Shaping a nanobody against a BON domain protein

Our target was a BON domain-containing protein from Planctomycetota, and our binder was a nanobody of 124 residues.

Target sequence: MQQSSTSQPDASFAVQADSHRNTSDRESSQETAVIKRIRFAFSTNPKVRAFSAGLQVSLEGSRIVLQGQAPSEADRQSLTALIRQAGVLGQICNHVLVG

Starting nanobody: QVQLVESGGGLVQAGDSLRVSCAGSGFTSSIQAMGWFRQAPGKEREFVASITSDGFTFYADSVRGRFTISRDNAESMMYLQMNSLKPEDTAVYYCAALRGGVTLDDDPDGYDYWGQGTQVTVSS

Co-folded model of the target and the binder:
């Protein structure tokens, strides 16, 4: 039902294959994989793609922090849903400004 | 301390339905997300489904449209309704929970707590 709207390929296609890396690189690769999945979700949504280059996505401790600007409150609000729909877990702090 | 106990596994025939449950205890704070993983003999643990505390669900492609994850209103129970079961669904099913941190729902290394598993066997 809700899953019919997810048209993206299997997330396992990400470049973050675990081969050829040590354990500390694997942990760093996990953070990179989260950010890549978020940026991919942003790039595949037509409304968000239009302003996504100006967005900053960072991981701070146990949180995902979004900063930058969005054209409208609706656009700002949509960022959280897109991240969840991409299978990203964790607290989201949406500090994106409207304007 | 958070403990997770799966139940409801069993032997069924292809095409049957089965519901497995995950009972949680020891919650002193909210759980951000819960998920189901499965592991068949000789294979790596595989993501099945996840559900967040704010109600978003996500499914592996192999089960999309056949399985439904849900949580009880009390948030201490999670269910996986498995319809149209196939022999390749045979596995030990594990529930997992994320209390904190940032991860992908399909990454087993990101979950904080795990149950001991319940066996599901689908015969042809």
């Amino acid at each position: 039902m809700q899953q019919s709207s997810t048209s993206q390929p299997d997330a396992s296609f990400a470049v973050q294959a675990d081969s050829h890396r040590n354990t500390s690189d694997r942990e760093s690769s996990q953070e990179t994989a989260v950010i890549k999945r978020i940026r991919f979700a942003f790039s595949t949504n037509p409304k968000v793609r239009a302003f996504s280059a100006g967005l900053q996505v960072s991981l701070e401790g146990s949180r995902i922090v979004l900063q930058g600007q969005a054209p409208s409150e609706a656009d700002r609000q949509s960022l959280t849903a897109l991240i969840r729909q991409a299978g990203v877990l964790g607290q989201i702090c949406n500090h994106v400004l409207v304007g | 301390q958070v403990q997770l106990v799966e139940s409801g596994g069993g032997l069924v025939q292809a095409g049957d339905s089965l519901r497995v449950s995950c009972a949680g205890s020891g919650f002193t704070s909210s759980i951000q997300a819960m998920g189901w993983f499965r592991q068949a003999p000789g294979k790596e643990r595989e993501f099945v489904a996840s559900i967040t505390s704010d109600g978003f669900t996500f499914y592996a492609d192999s089960v999309r449209g056949r399985f439904t994850i849900s949580r009880d209103n009390a948030e201490s129970m999670m269910y996986l309704q498995m319809n149209s079961l196939k022999p390749e669904d045979t596995a030990v099913y594990y529930c997992a929970a994320l209390r904190g941190g940032v991860t992908l729902d399909d990454d087993p290394d990101g979950y904080d707590y795990w149950g001991q598993g319940t066996q599901v066997t689908v015969s042809s």

The site on the target combined helical residues, including R26, Q30, A33, V34, R37 and R84, with strand residues around I64 and a loop running from G87 to G90. The nanobody approached it with all three CDR loops. Numbering runs sequentially along each chain, without an antibody scheme.

All the structures and binding outcomes here were computed, and none was measured. At each step, a script made a mutation in the best nanobody so far, the template, and the mutant was compared with it.

Step 1. We began in CDR3 with Y111F, and the predicted binding outlook was negative. Tyrosine and phenylalanine both packed against the target's L89, but the nanobody adopted a different pose. The missing hydroxyl may have helped position the loop, although the contacts did not show how. The starting design remained the template.

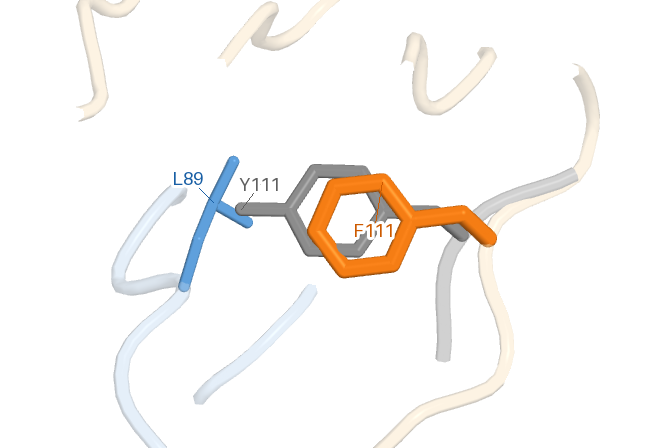
Y111F beside target L89, with the old binder laid onto the new pose, the old side chain in gray, the new one in orange and target residues in blue. Only one of the repeated predictions is pictured each time, with dashes for its possible hydrogen bonds; the text follows the consensus of the predictions, so the two can differ.

Step 2. Relative to the template, D109H made the nanobody an equivalent binder in the prediction. This CDR3 aspartate had formed a salt bridge with the target's R26. Histidine found no lasting partner and the pose shifted, so the bridge apparently contributed little. We kept the template.

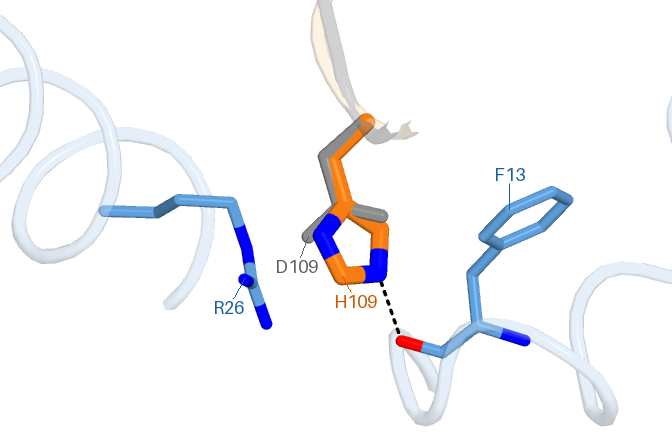
D109H with target F13 and R26, the old binder laid onto the new pose.

Step 3. Next came D109N, and its computed consequence for complex formation was no real difference. Asparagine keeps the shape of aspartate without the charge. Again the bridge to target R26 disappeared, nothing replaced it and the pose moved, suggesting that this charge was dispensable. The template stayed.

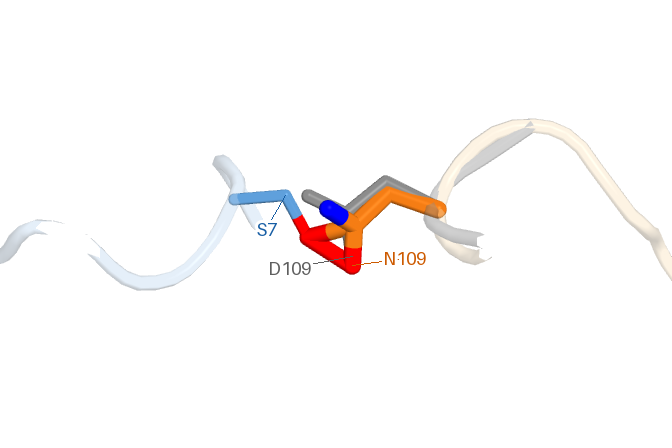
D109N with target S7, the old binder laid onto the new pose.

Step 4. In mutant F56L, predicted target binding was enhanced. The phenylalanine in CDR2 had rested against the target's A81 and R84, whereas leucine touched R84 alone. A smaller, more flexible side chain may have fitted better along the arginine's hydrocarbon stem, though the contacts alone did not explain the gain. F56L became the template.

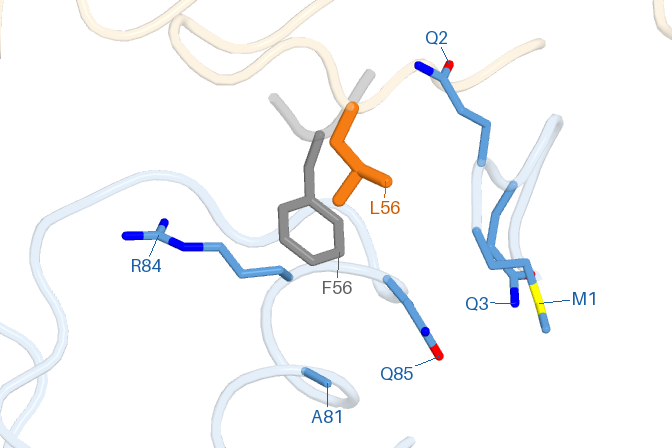
F56L with target A81, R84 and Q85, and the N-terminal residues M1 to Q3.

Step 5. In the presence of T103V, modelled binding appeared diminished. This CDR3 threonine had both packed against target L89 and shared a backbone-to-backbone hydrogen bond with it. Valine, similar in shape but without the hydroxyl, kept only the hydrogen bond. The nanobody's A33 also lost target L89, and its L104 lost target V88. That wider loosening may have been the cost in this template, and we left the mutation behind.

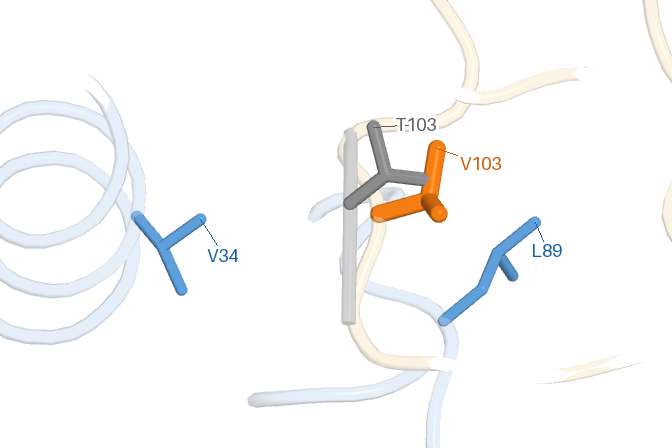
T103V with target V34 and L89.

Step 6. For T57S, in CDR2, the predicted outlook was neutral. Neither threonine nor serine held a consistent contact with the target, so removing a methyl group probably had little to disturb, even though the pose shifted. The template was unchanged.

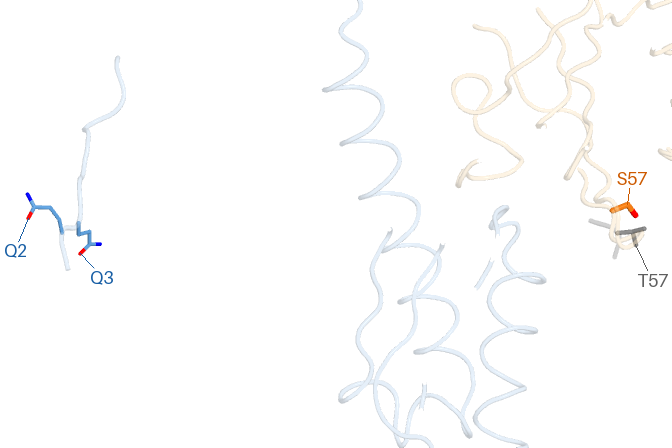
T57S with target Q2 and Q3.

Step 7. Compared with the template, Y111H made the nanobody a far poorer predicted binder. This CDR3 tyrosine only grazed target L89, yet with histidine the complex could not be modelled reliably. Since phenylalanine had also fallen short, the whole tyrosine, large ring and hydroxyl together, may have supported the shape of the loop. We retained Y111.

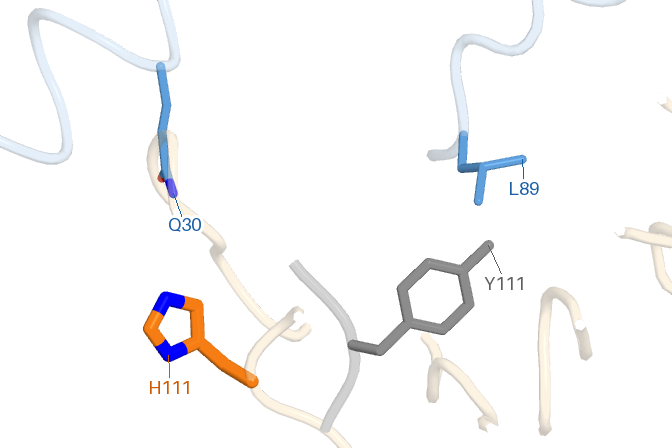
Y111H with target Q30 and L89, the variant laid onto the earlier design's pose.

Step 8. We then came to V102L, whose computed effect on complex formation was a loss. This CDR3 valine nestled among the target's V34, L59, S62, R63 and I64. Leucine gave up R63, and its backbone gained a hydrogen bond to target Q30, while the pose shifted and the nanobody's A33 lost target L89. Leucine branches one carbon farther from the backbone, a shape that may have suited this patch less well. Valine stayed.

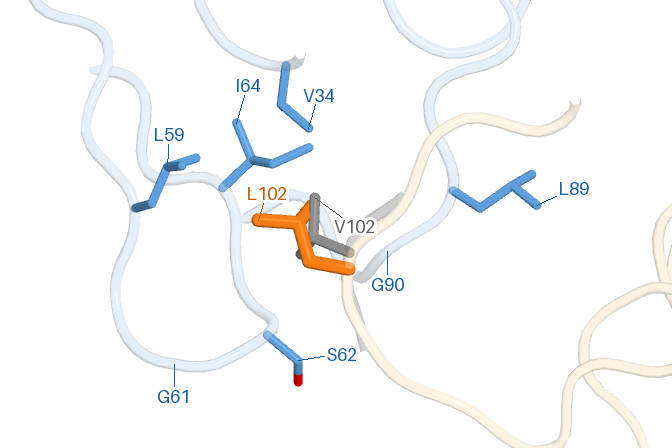
V102L with target V34, L59, S62, I64 and L89.

Step 9. With mutant D105L, predicted binding was greatly enhanced. The CDR3 aspartate had formed a salt bridge with target R37, hydrogen-bonded backbone to backbone with G87, and packed against G87 and L89. Leucine gave up the bridge and kept the rest. The pose shifted, the nanobody's F58 moved from target Q85 to A86, and its A33 lost target L89. Burying a carboxylate means stripping away its water, so a hydrocarbon side chain was probably a better match for this nonpolar loop. F56L/D105L became the template.

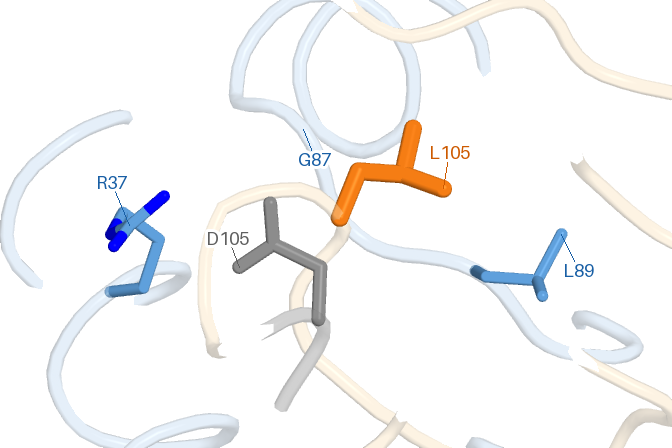
D105L with target R37, G87 and L89.

Step 10. With T103V introduced into this template, modelled binding appeared unaffected. The pose shifted, but this time valine kept both the backbone hydrogen bond and the packing against target L89. The effect of this mutation thus seemed to depend on whether its surroundings let that packing survive. We kept threonine.

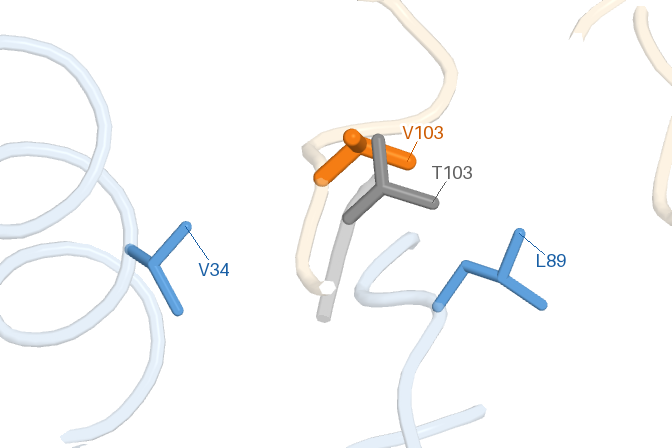
T103V with target V34 and L89.

Step 11. D109N also returned, and its predicted outlook was neutral. By now the nanobody's D109 was making a hydrogen bond from its backbone to target Q30, in place of the bridge to R26. Asparagine held no regular contact, so this interaction too appeared expendable. The template stood.

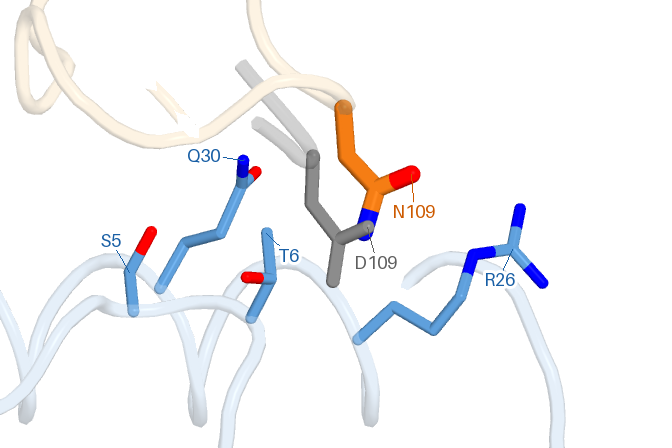
D109N with target S5, T6, R26 and Q30.

Step 12. Set against the template, V102I gave a binder predicted to be equivalent. Isoleucine reproduced valine's contacts with target V34, L59, S62, R63 and I64. Both residues branch at the beta carbon, unlike leucine, which suggested that the position of the branch mattered more than an extra carbon. We stayed with valine.

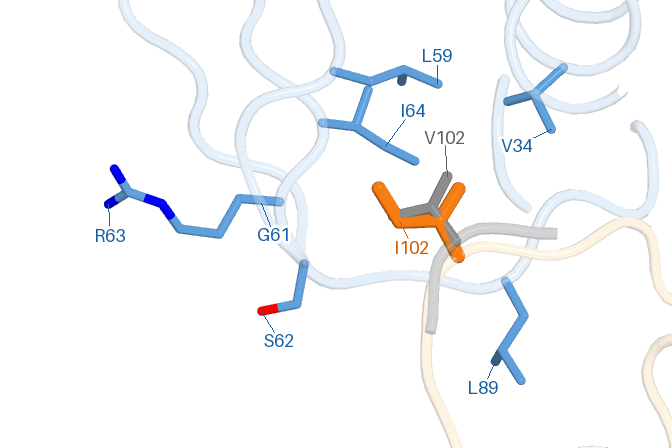
V102I with target V34, L59, S62, R63 and I64.

Step 13. For L104V, the computed consequence for the complex was a large loss. This CDR3 leucine had packed against the target's A33, V34, R37 and V88, and the shorter valine no longer reached V88. As the pose shifted, the nanobody's L56, F58 and V102 lost target R84, A86 and R63, respectively. New contacts did not compensate: hydrogen bonds to target Q30 from the valine backbone and nanobody D107, a salt bridge from nanobody D112 to target R26, and packing of F58 on target Q85. Leucine's reach probably helped seat the whole interface, and we kept it.

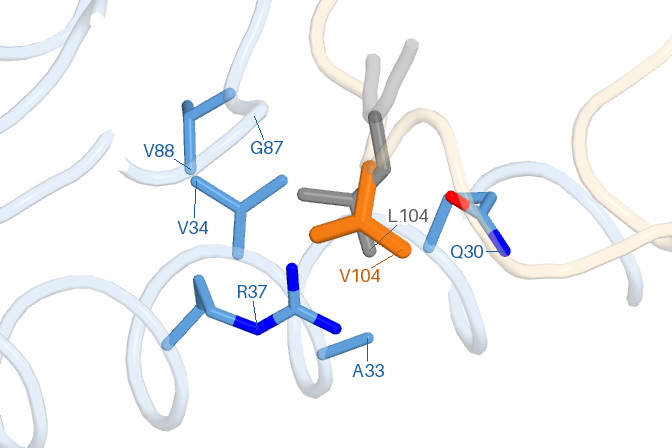
L104V with target A33, V34, R37 and V88.

Step 14. Mutant Q32K, in CDR1, was predicted to preserve binding. Glutamine only brushed target L89 in this template, and lysine did the same. The added charge probably stayed in solvent at the edge of the site. We did not carry it forward.

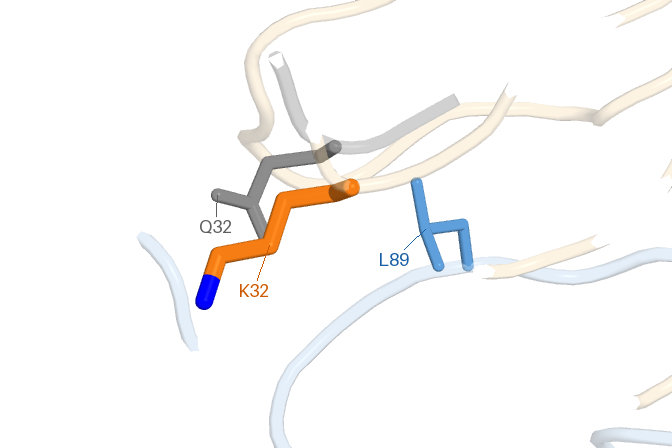
Q32K with target L89.

Step 15. In the presence of D54Y, computed binding appeared unchanged. The CDR2 aspartate had formed a salt bridge with target R84, and tyrosine packed against the same residue. Arginine can pair with an acid or lie against an aromatic ring, and here the two seemed interchangeable. The template kept its aspartate.

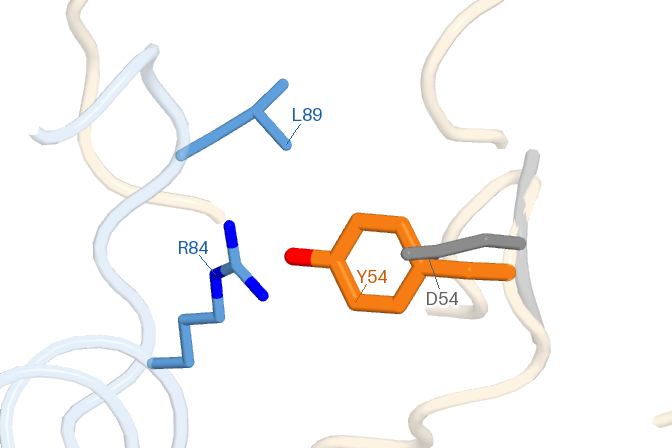
D54Y with target R84 and L89.

Step 16. For L104W, the predicted outlook was strongly negative. Leucine had fitted against target A33, V34, R37 and V88, but tryptophan yielded no dependable pose from which to read contacts. Its rigid double ring was probably too bulky. Taken with valine, this suggested a space closely matched to leucine, which we retained.

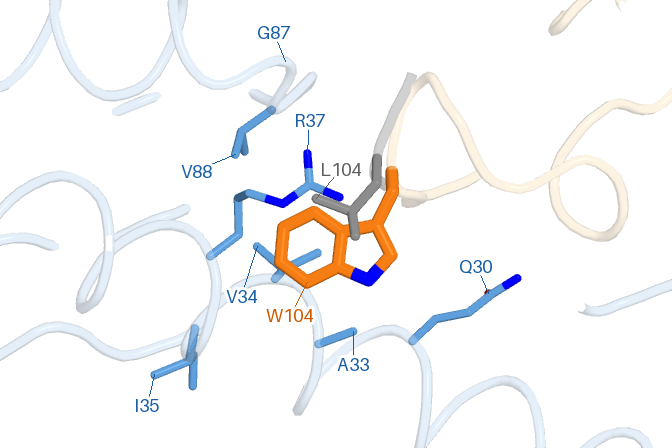
L104W with target A33, V34, R37 and V88, the variant laid onto the earlier design's pose.

Step 17. Relative to the template, L105I produced an equally good binder in the model. Isoleucine kept the backbone hydrogen bond to target G87 and the packing on G87 and L89. In a shifted pose, the nanobody's Q32 gained packing on target L89 and a hydrogen bond to the G90 backbone, its F58 moved from target A86 to Q85, and its T103 stopped packing on L89. Nonpolar character seemed to matter more here than exact shape. Leucine remained.

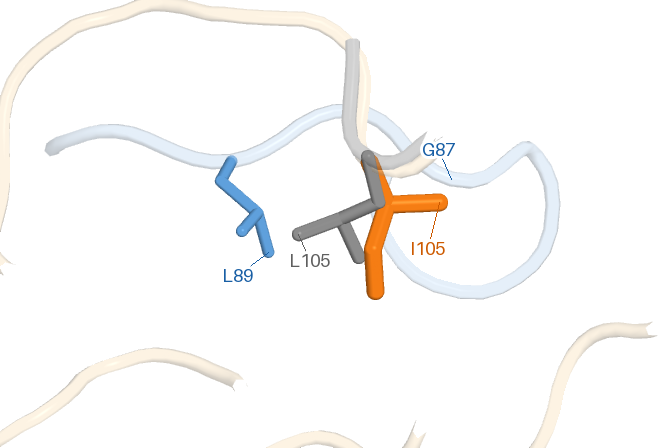
L105I with target G87 and L89.

Step 18. Then came D107Y, and its predicted effect on complex formation was a loss. This CDR3 aspartate had only skimmed target Q30, while tyrosine packed against target A33. The pose shifted, and the nanobody's F58 slid from target A86 to Q85. That slide had been tolerated with L105I, so the contacts left the loss largely unexplained. We kept the aspartate.

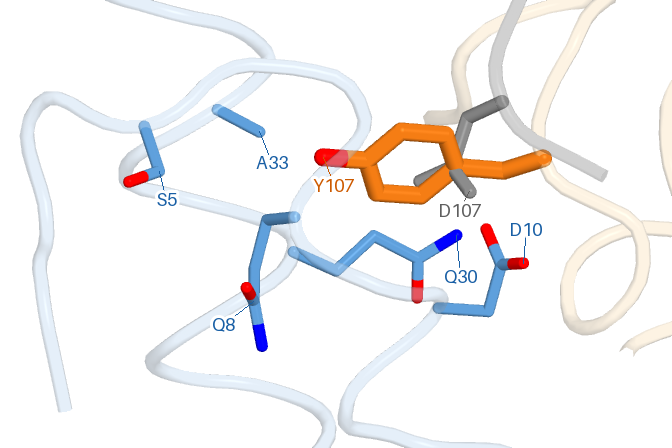
D107Y with target Q30 and A33.

Step 19. In mutant T52D, modelled binding was preserved. The CDR2 threonine had made only glancing contact with target R84 and L89, and aspartate formed a salt bridge with R84. The nanobody's D54 already paired with that arginine in the template, so another acid may have had little to add. The template was retained.

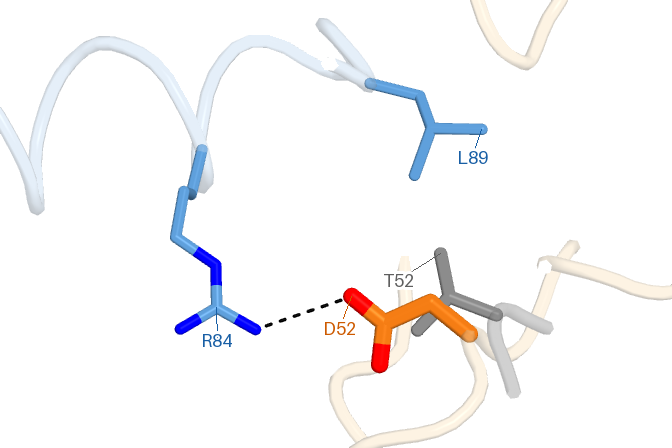
T52D with target R84 and L89.

The best design overall was F56L/D105L. It had a confidently modelled interface and was predicted to bind far better than the starting nanobody.

Final nanobody: QVQLVESGGGLVQAGDSLRVSCAGSGFTSSIQAMGWFRQAPGKEREFVASITSDGLTFYADSVRGRFTISRDNAESMMYLQMNSLKPEDTAVYYCAALRGGVTLLDDPDGYDYWGQGTQVTVSS

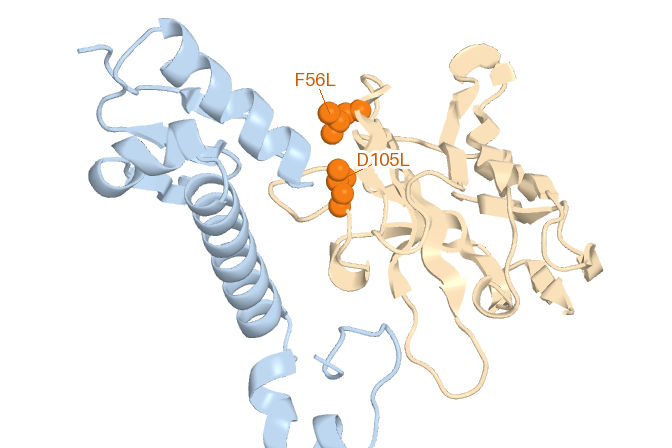
The whole final complex, with the target in pale blue, the nanobody in pale orange and the side chains that differ from the start as orange spheres.

So what did this target want? The predictions favored a largely nonpolar stretch of CDR3, from 102 to 105, held by backbone hydrogen bonds to the target's G87 and L89. Position 102 suited a beta-branched valine or isoleucine against target V34 and the region from L59 to I64. Threonine was the safer choice at 103. Position 104 called for leucine between the target's helix and V88, and 105 did best with leucine or isoleucine against target G87 and L89.

Around that core, the predictions favored leucine over phenylalanine at nanobody position 56, beside target R84, and an intact tyrosine at 111, despite its slight contact. The nanobody's F58 and L98 added packing and its D106 paired with target R37, but these positions were never varied. Positions 32, 52, 54, 57 and 109 tolerated the substitutions tried.

The predictions argued against shrinking or enlarging the nanobody's L104, replacing Y111, and placing leucine at 102 or tyrosine at 107. They also argued against judging a design by its salt bridges: adding one at 52 brought no computed benefit, and the largest predicted gain came when the one at 105 gave way to a nonpolar side chain.